# Antibody Fv substitutions against a GST N-terminal domain-containing protein

The target is a GST N-terminal domain-containing protein from unclassified Candidatus Omnitrophota, possibly a single domain of it.

Target sequence: MLELFHFEDCPYCQKVRRKLEALDVSYLSHPSPGGSIKREFLNRFMPDLQFPLLVDVEKNIFMFESDDICNYLEKTYAKSK

Starting Fv, with heavy (HC) and light (LC) chains each numbered sequentially: VH: QVQLVQSGGGVVQPGRSLKLSCLASGYNFNLSAMNWVKQRPGRGLEWIGRISAYDDEVHYNQDFKDRFTISRDKSKNTLYLQMNSLRPEDTAVYYCARIALDGITDWGQGTLVTVSS VL: DIQMTQSPSTLSASVGDRVTITCKASENIYKLLSWYQQKPGKAPKLLIYGASSLATGVPSRFSGSGSGTDFTLTISSLQPDDFATYYCGQTYELPRTFGQGTKVEVK

Co-folded model of the target and the binder:
Amino acid sequence: MLELFHFEDCPYCQKVRRKLEALDVSYLSHPSPGGSIKREFLNRFMPDLQFPLLVDVEKNIFMFESDDICNYLEKTYAKSK
Amino acid sequence: QVQLVQSGGGVVQPGRSLKLSCLASGYNFNLSAMNWVKQRPGRGLEWIGRISAYDDEVHYNQDFKDRFTISRDKSKNTLYLQMNSLRPEDTAVYYCARIALDGITDWGQGTLVTVSS
Amino acid sequence: DIQMTQSPSTLSASVGDRVTITCKASENIYKLLSWYQQKPGKAPKLLIYGASSLATGVPSRFSGSGSGTDFTLTISSLQPDDFATYYCGQTYELPRTFGQGTKVEVK
């Protein structure tokens, strides 16, 4: 299960959301705008918190950086011929 | 306080090699992608390449791919740029940088490399 | 590769002037554009990210707008500290590419 921590007005989050749409991949959305309970909670444990944050539960990984996320999604979930 | 402290520059002859260093502190270096950027005197910014946070994969500007190598030592919080077969047009200030997520961008102070015969 | 074209290359202005700098991308980059300020002998400093979001600690006289291919940096009332060179840079894809720069200098 892919999970994405993101927020609507985040341009880098939008890049990741577009990649997921292009790859036809489903994910659990975690809206985390400034001031939200989710962001406040994550900030207590992750002082270097960045958005978007991708969690791939089945692979036991998490990552920041929209470029790395998009590359990971392409390598891992792109359909090949 | 994020700091990127650069070292390793200098004057070298054409054809020689030089390795630049960028020591990072104040953030989780191991979870961040890092970049090198070139700026020739009186000129604009030119991106050299980026080392990935996840797996240290490097994406290069094709103009530098065959002569420059980006690497890092996560145990020393240090980013490197290995420059080989240096040419006069490589004379520039070189910046290490953490470029932009959610308005976070950090740049080193720059390292001058002069390639002169 | 996405080419970024800034205009003008040089701009002469006085304190208090409204300054507008434009940046055009060769392809759609949505809103994935940043603006940087650079003073002589210093590293670039982020002003605007995501086309219109103000970086922390940047004065509110700076604003950015645009999406797609056409972007604008505006300084509503130029201050002495704002004489510098400004760069746009796209963050949509690799390789990263920058505009050629706009030098804002004293009239």

All structures and outcomes here are predictions, and none rests on a binding measurement.

## Step 1: HC p.Ala33Tyr, HC p.Tyr54Leu, HC p.Ala100Tyr

This variant scores far below the starting design, which remains the template. In the template, HC Ala33 rests against target Glu65, HC Tyr54 against target Ile61, Met63 and Tyr72, and HC Ala100 grazes target Tyr12. The variant has no reliable pose, so crowding by a ring at HC 33 is only a guess.

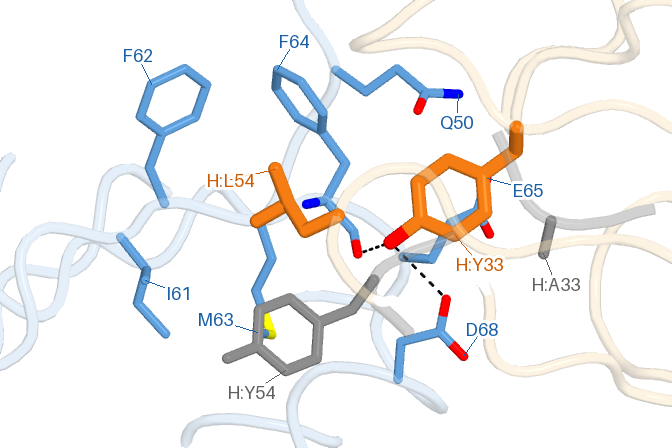
HC p.Ala33Tyr and p.Tyr54Leu with target Ile61 to Glu65 and Asp68; old side chains are gray, new ones orange and target residues blue. Dashes in these pictures mark polar contacts in a single prediction; the text follows the consensus of the predictions, so the two can differ.

## Step 2: HC p.Tyr27Lys, HC p.Asn28Ile, HC p.Arg50Pro

The result falls far below the template. HC Tyr27 originally brushes target Asp48, to which HC Asn28 makes a backbone hydrogen bond. HC Arg50, in CDR-H2, forms salt bridges with target Glu65 and Asp68. Proline cannot supply these, a plausible cost, but the new placement is too uncertain to interpret.

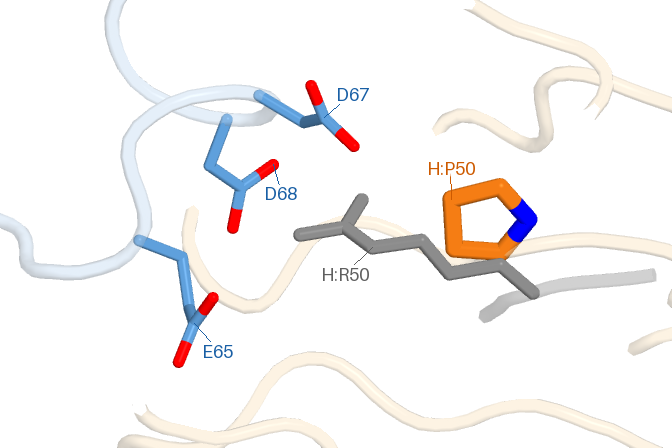
HC p.Arg50Pro with target Glu65, Asp67 and Asp68.

## Step 3: HC p.Ser52Asp, LC p.Leu32Asn, LC p.Arg96Tyr

These substitutions score far below the template. Before them, HC Ser52 hydrogen-bonds to target Asp68, LC Arg96 pairs with target Asp67, and LC Leu32 lies against target Pro11, Tyr12 and Lys15. No dependable pose emerges. Adding an acid and removing a base probably suits this acidic stretch poorly.

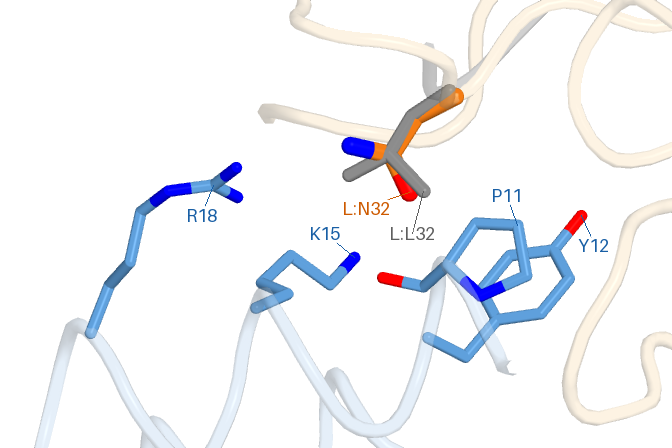
LC p.Leu32Asn, laid onto the earlier design's pose, with target Pro11, Tyr12, Lys15 and Arg18.

## Step 4: HC p.Arg50Lys, HC p.Ala53Leu, LC p.Thr91Ile

The variant scores below the template. Lysine keeps the charge of HC Arg50 but lacks its broad guanidinium group, and isoleucine lacks the hydroxyl of LC Thr91, a residue that hydrogen-bonds to target Tyr12. HC Ala53 binds target Asp68 through its backbone. Without a trustworthy pose, the fate of these contacts is unknown.

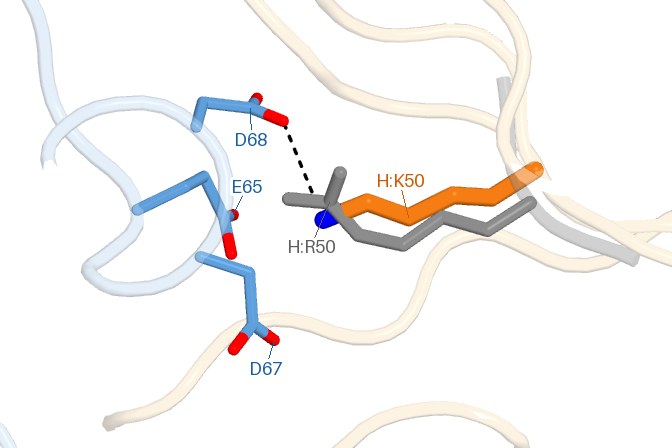
HC p.Arg50Lys with target Glu65, Asp67 and Asp68.

## Step 5: HC p.Ala33Asn, HC p.His59Ser, HC p.Leu101Tyr

This combination comes in below the template. HC Leu101, in CDR-H3, contacts target Tyr12, Gln50 and Glu65, whereas tyrosine keeps only Tyr12. HC Asn33 merely skims target Glu65 and Asp68, and HC 59 loses its faint touch on target Asn71. The pose shifts and HC Arg50 releases target Glu65, which may outweigh several new LC contacts.

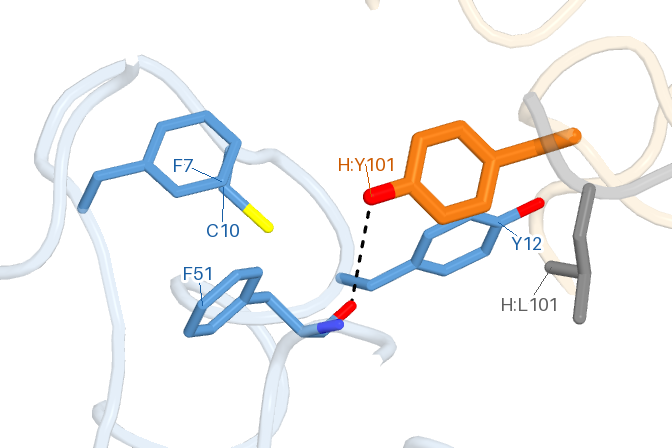
HC p.Leu101Tyr, the old binder laid onto the new pose, with target Phe7, Cys10, Tyr12 and Phe51.

## Step 6: HC p.Ala100Tyr, LC p.Tyr92Asp

The pair scores far above the template and replaces it. Where alanine hardly reached the target, HC Tyr100 lies against target Asp48 and Gln50 and hydrogen-bonds to the Leu49 backbone. Nearby, HC Arg98 gains a salt bridge to target Asp48 and HC Leu101 a backbone bond to target Gln50, although HC Arg50 loses target Glu65.

LC Asp92 keeps the backbone bond to target Lys15 and brings a complementary charge. Either substitution could drive the gain. Since HC Tyr100 also appears in step 1, its companions there are the likelier cause of that drop.

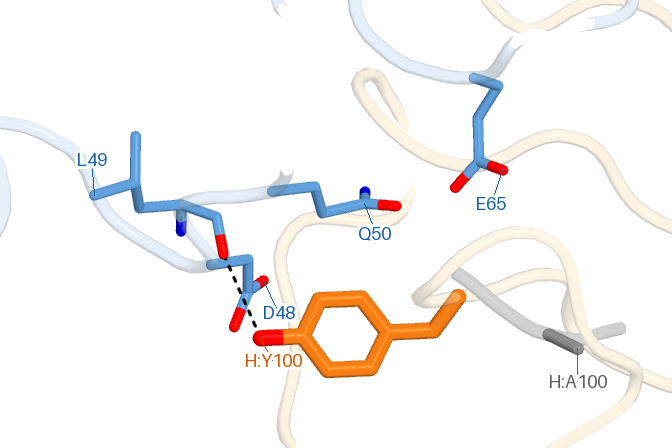
HC p.Ala100Tyr, the old binder laid onto the new pose, with target Asp48, Leu49, Gln50 and Glu65.

## Step 7: LC p.Tyr30Arg, LC p.Lys31Leu, LC p.Leu32Phe

Together these CDR-L1 substitutions score far below the template. LC Arg30 still lies against target Arg18, but now sets one positive charge beside another, a likely penalty. LC Leu31 and LC Phe32 keep their predecessors' contacts around target Pro11, while HC Tyr54 loses its bond to the target Phe64 backbone.

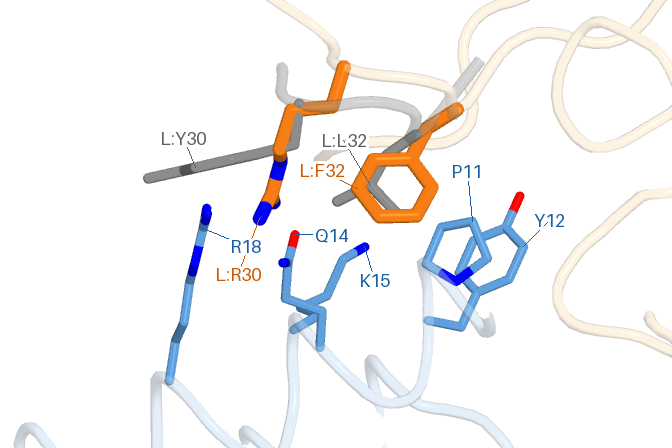
LC p.Leu32Phe and p.Tyr30Arg with target Pro11, Tyr12, Gln14, Lys15 and Arg18.

## Step 8: HC p.Ala33Ser, LC p.Lys31Arg, LC p.Leu94Phe

Scoring above the template, this variant takes its place. HC Ser33 turns a marginal contact into hydrogen bonds with target Glu65 and Asp68, its small hydroxyl apparently fitting among the acids. LC Arg31 stays on target Pro11 and adds a salt bridge to Asp9. LC Phe94 presses against target Asp67, which leucine only grazed, and HC Arg50 regains target Glu65. All three substitutions may contribute.

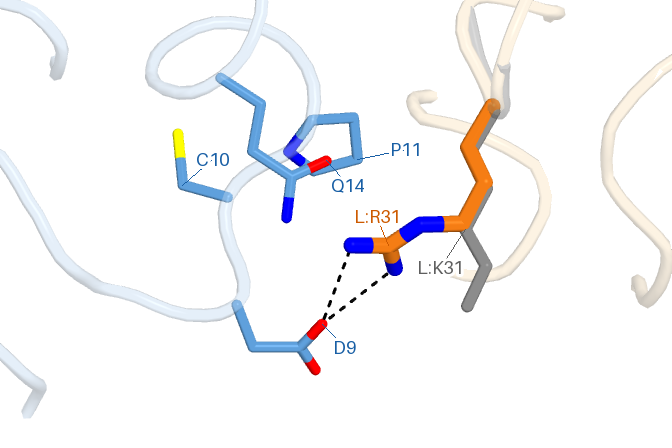
LC p.Lys31Arg with target Asp9, Cys10, Pro11 and Gln14.

## Step 9: HC p.Tyr54Trp, HC p.His59Leu, HC p.Arg98Asn

The design scores below the template. HC Trp54 keeps target Met63 and Asp68 and reaches Ile61, but gives up Phe64. HC 59 and HC 98 lose light contacts with target Asn71 and Asp48, respectively. The cost may be indirect, as HC Arg50 lets go of target Glu65 and HC Tyr100 of target Asp48.

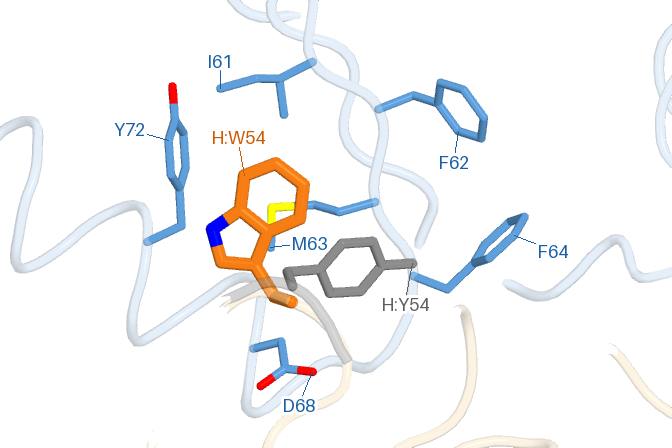
HC p.Tyr54Trp with target Ile61 to Phe64, Asp68 and Tyr72.

## Step 10: HC p.Arg50Tyr, HC p.Tyr100Ser, LC p.Leu33Trp

This set lands far below the template. HC Tyr50 offers only a hydrogen bond to target Asp68 in place of arginine's salt bridges, and HC Ser33 loses target Glu65. HC Ser100 scarcely reaches target Gln50, and LC 33 loses a slight touch on target Tyr12. The weakened pairing with the acids is a likely contributor.

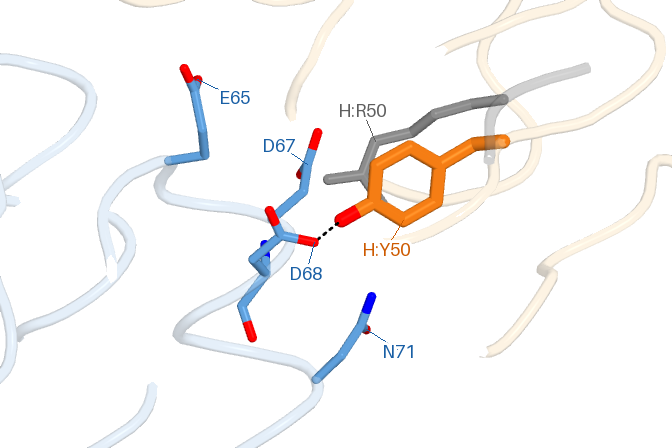
HC p.Arg50Tyr with target Glu65, Asp67, Asp68 and Asn71.

## Step 11: HC p.Asp102Lys, LC p.Tyr49Phe

The two substitutions score below the template. HC Asp102 nestles against target Tyr12 and Glu65 and hydrogen-bonds to both the backbone and side chain of Ser66. Lysine removes a like-charge approach to target Asp67 but only brushes Gln50, suggesting that fit matters more than charge here. Framework residue LC Phe49 settles onto target Tyr12, while LC Thr91 loses that ring.

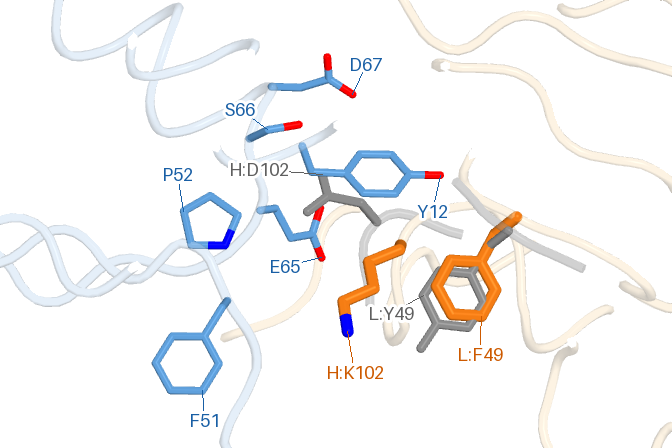
HC p.Asp102Lys and LC p.Tyr49Phe with target Tyr12, Phe51, Pro52 and Glu65 to Asp67.

## Step 12: HC p.Arg50Lys, HC p.Asp102Ser, LC p.Arg31Tyr

Here the variant scores below the template. HC Lys50 pairs with target Asp68 but not Glu65. HC Ser102 retains target Tyr12 without the Ser66 bonds, and LC Tyr31 retains target Pro11 without the Asp9 salt bridge. Each position gives up a polar interaction, so the cost may be shared.

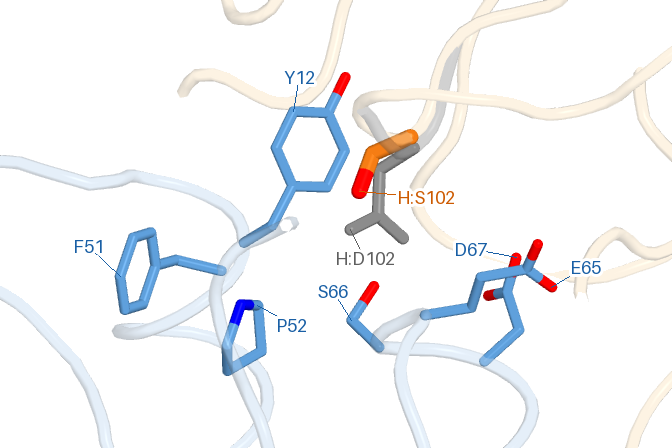
HC p.Asp102Ser with target Tyr12, Phe51, Pro52 and Glu65 to Asp67.

## Step 13: HC p.Arg98Thr, LC p.Arg31Asp

Replacing both arginines scores below the template. LC Asp31 still touches target Pro11, but an acid cannot pair with Asp9. HC Thr98 has no stable contact, and HC Tyr100 slips off target Asp48 as in step 9, hinting that HC Arg98 supports this loop contact.

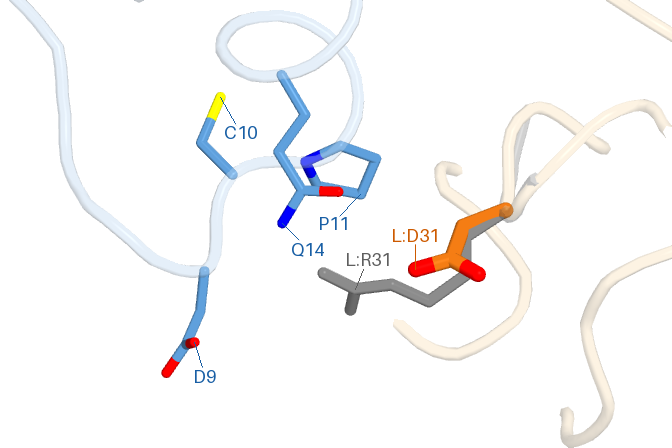
LC p.Arg31Asp with target Asp9, Cys10, Pro11 and Gln14.

## Step 14: HC p.Tyr54Thr, HC p.Leu101Ile

The variant scores about level with the template, which stays. HC Thr54 trades the ring's contacts with target Met63 and Phe64 for a hydrogen bond to Asp68. HC Ile101 loses packing against target Gln50 but keeps the backbone bond. Neither original side chain seems essential.

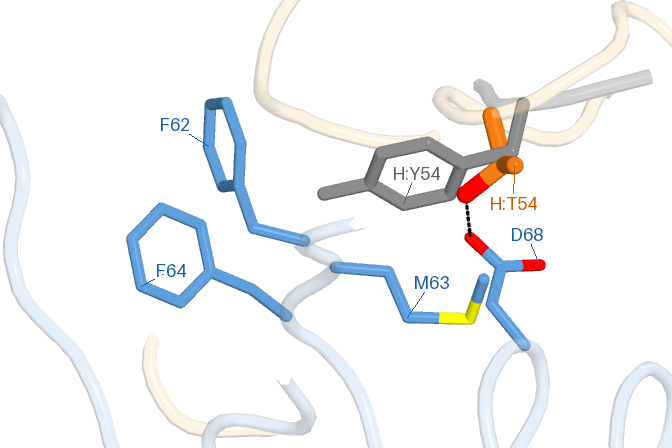
HC p.Tyr54Thr with target Phe62, Met63, Phe64 and Asp68.

## Step 15: HC p.Ser32Asn, HC p.Ser52Asn, LC p.Arg31Ile

These substitutions put the design far below the template. HC Asn52 touches target Asp68 without serine's hydrogen bond, LC Ile31 forfeits the salt bridge to target Asp9, and HC 32 remains peripheral. LC Asp92 also loses target Lys15. These losses probably outweigh a new salt bridge from HC Arg50 to target Asp67.

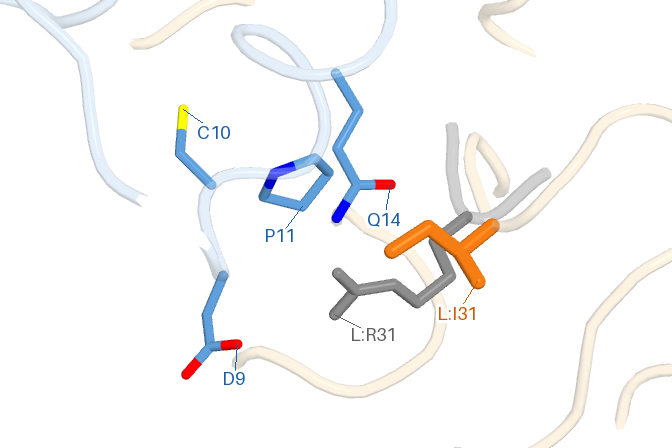
LC p.Arg31Ile with target Asp9, Cys10, Pro11 and Gln14.

## Step 16: HC p.Gly103Thr, LC p.Ser53Thr, LC p.Thr91Asp

This variant scores above the template and is carried forward. LC Asp91, in CDR-L3, preserves threonine's contacts with target Tyr12 and Lys15, and its charge may complement that lysine. HC Thr103 just reaches target Tyr12, while LC 53 makes no stable contact before or after. HC Glu57 regains a bond to target Asn71, but HC Tyr54 loses target Phe64. The contacts do not clearly explain the gain.

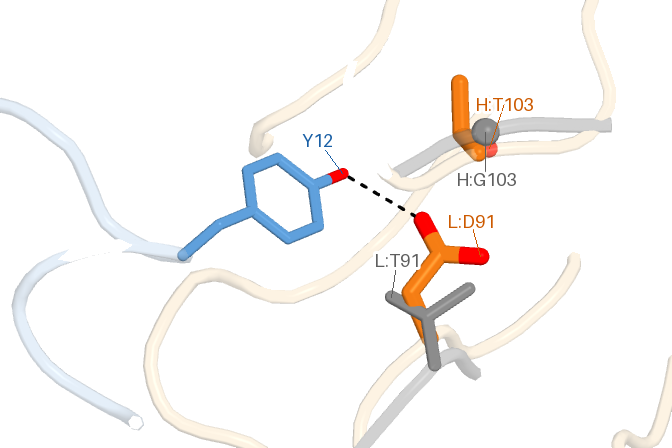
LC p.Thr91Asp and HC p.Gly103Thr with target Tyr12.

## Step 17: HC p.Ser32Arg, HC p.Ile99Arg, LC p.Gly50Phe

The outcome is far below the template. HC Arg32 gains hydrogen bonds to target Asp48 and Gln50, and HC Arg99 swaps packing on target Glu65 for a salt bridge to Asp67. LC Phe50 lies on target Pro11 and Tyr12 but lacks glycine's backbone bond to Tyr12. HC Tyr100 and Leu101 both lose target Gln50, so the added bulk may displace CDR-H3.

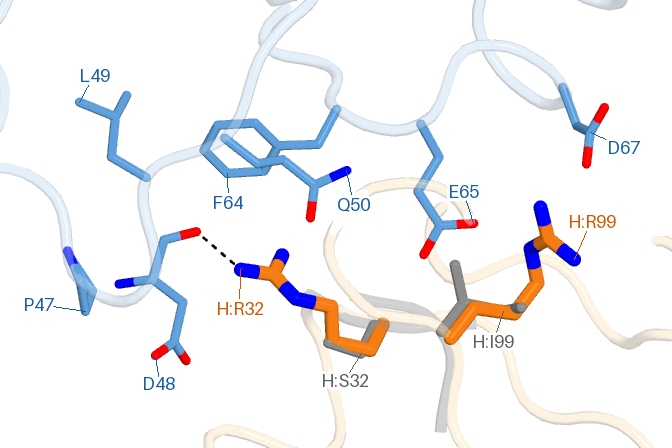
HC p.Ser32Arg and p.Ile99Arg with target Pro47 to Gln50, Phe64, Glu65 and Asp67.

## Step 18: HC p.Tyr100Asn, HC p.Leu101Gln

This pair scores roughly even with the template, which is retained. HC Asn100 replaces the ring's contacts along the target loop with a hydrogen bond to Gln50, and HC Gln101 keeps the backbone bond to the same residue. Engaging this loop appears not to require an aromatic side chain.

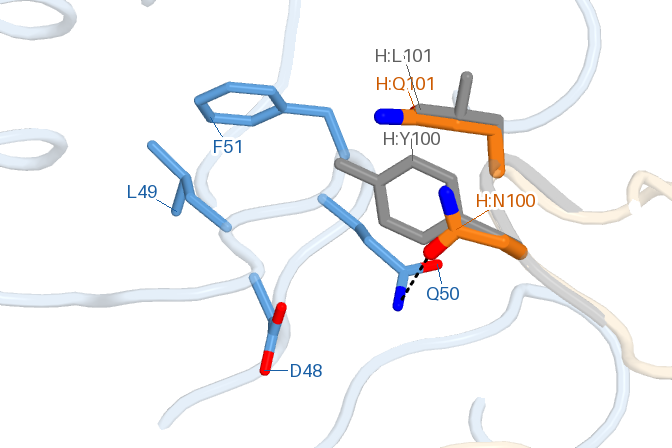
HC p.Tyr100Asn and p.Leu101Gln with target Asp48 to Phe51.

## The final design and the target's preferences

The best design comes from step 16 and scores far above the start, with a confidently predicted interface. It carries HC p.Ala33Ser, p.Ala100Tyr and p.Gly103Thr, and LC p.Lys31Arg, p.Ser53Thr, p.Thr91Asp, p.Tyr92Asp and p.Leu94Phe.

Final sequence: VH: QVQLVQSGGGVVQPGRSLKLSCLASGYNFNLSSMNWVKQRPGRGLEWIGRISAYDDEVHYNQDFKDRFTISRDKSKNTLYLQMNSLRPEDTAVYYCARIYLDTITDWGQGTLVTVSS VL: DIQMTQSPSTLSASVGDRVTITCKASENIYRLLSWYQQKPGKAPKLLIYGASTLATGVPSRFSGSGSGTDFTLTISSLQPDDFATYYCGQDDEFPRTFGQGTKVEVK

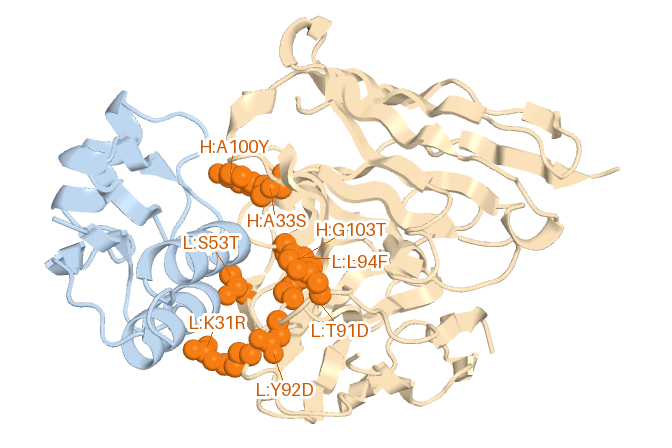
The whole final complex, with the target pale blue, the binder pale orange and side chains that differ from the start as orange spheres.

No substitution is tested alone, so these preferences are inferred from combinations. At the acidic patch of target Glu65, Asp67 and Asp68, the predictions favor arginine at HC 50 and LC 96, small hydroxyl groups at HC 33 and HC 52, and phenylalanine at LC 94. HC Asp102 appears to earn its place among these acids by bonding to target Ser66.

Around target Asp9, Pro11, Tyr12 and Lys15, they favor arginine at LC 31, leucine at LC 32 and aspartates at LC 91 and LC 92. At target Gln50, they favor a backbone bond from HC 101, whose side chain can vary, and tyrosine or asparagine at HC 100. HC 54 appears to accept tyrosine or threonine.

The predictions disfavor positive charge beside target Arg18, larger side chains at HC 33 or HC 52, replacing HC Arg50, HC Asp102 or LC Arg31, and added bulk that costs CDR-H3 its hold on target Gln50.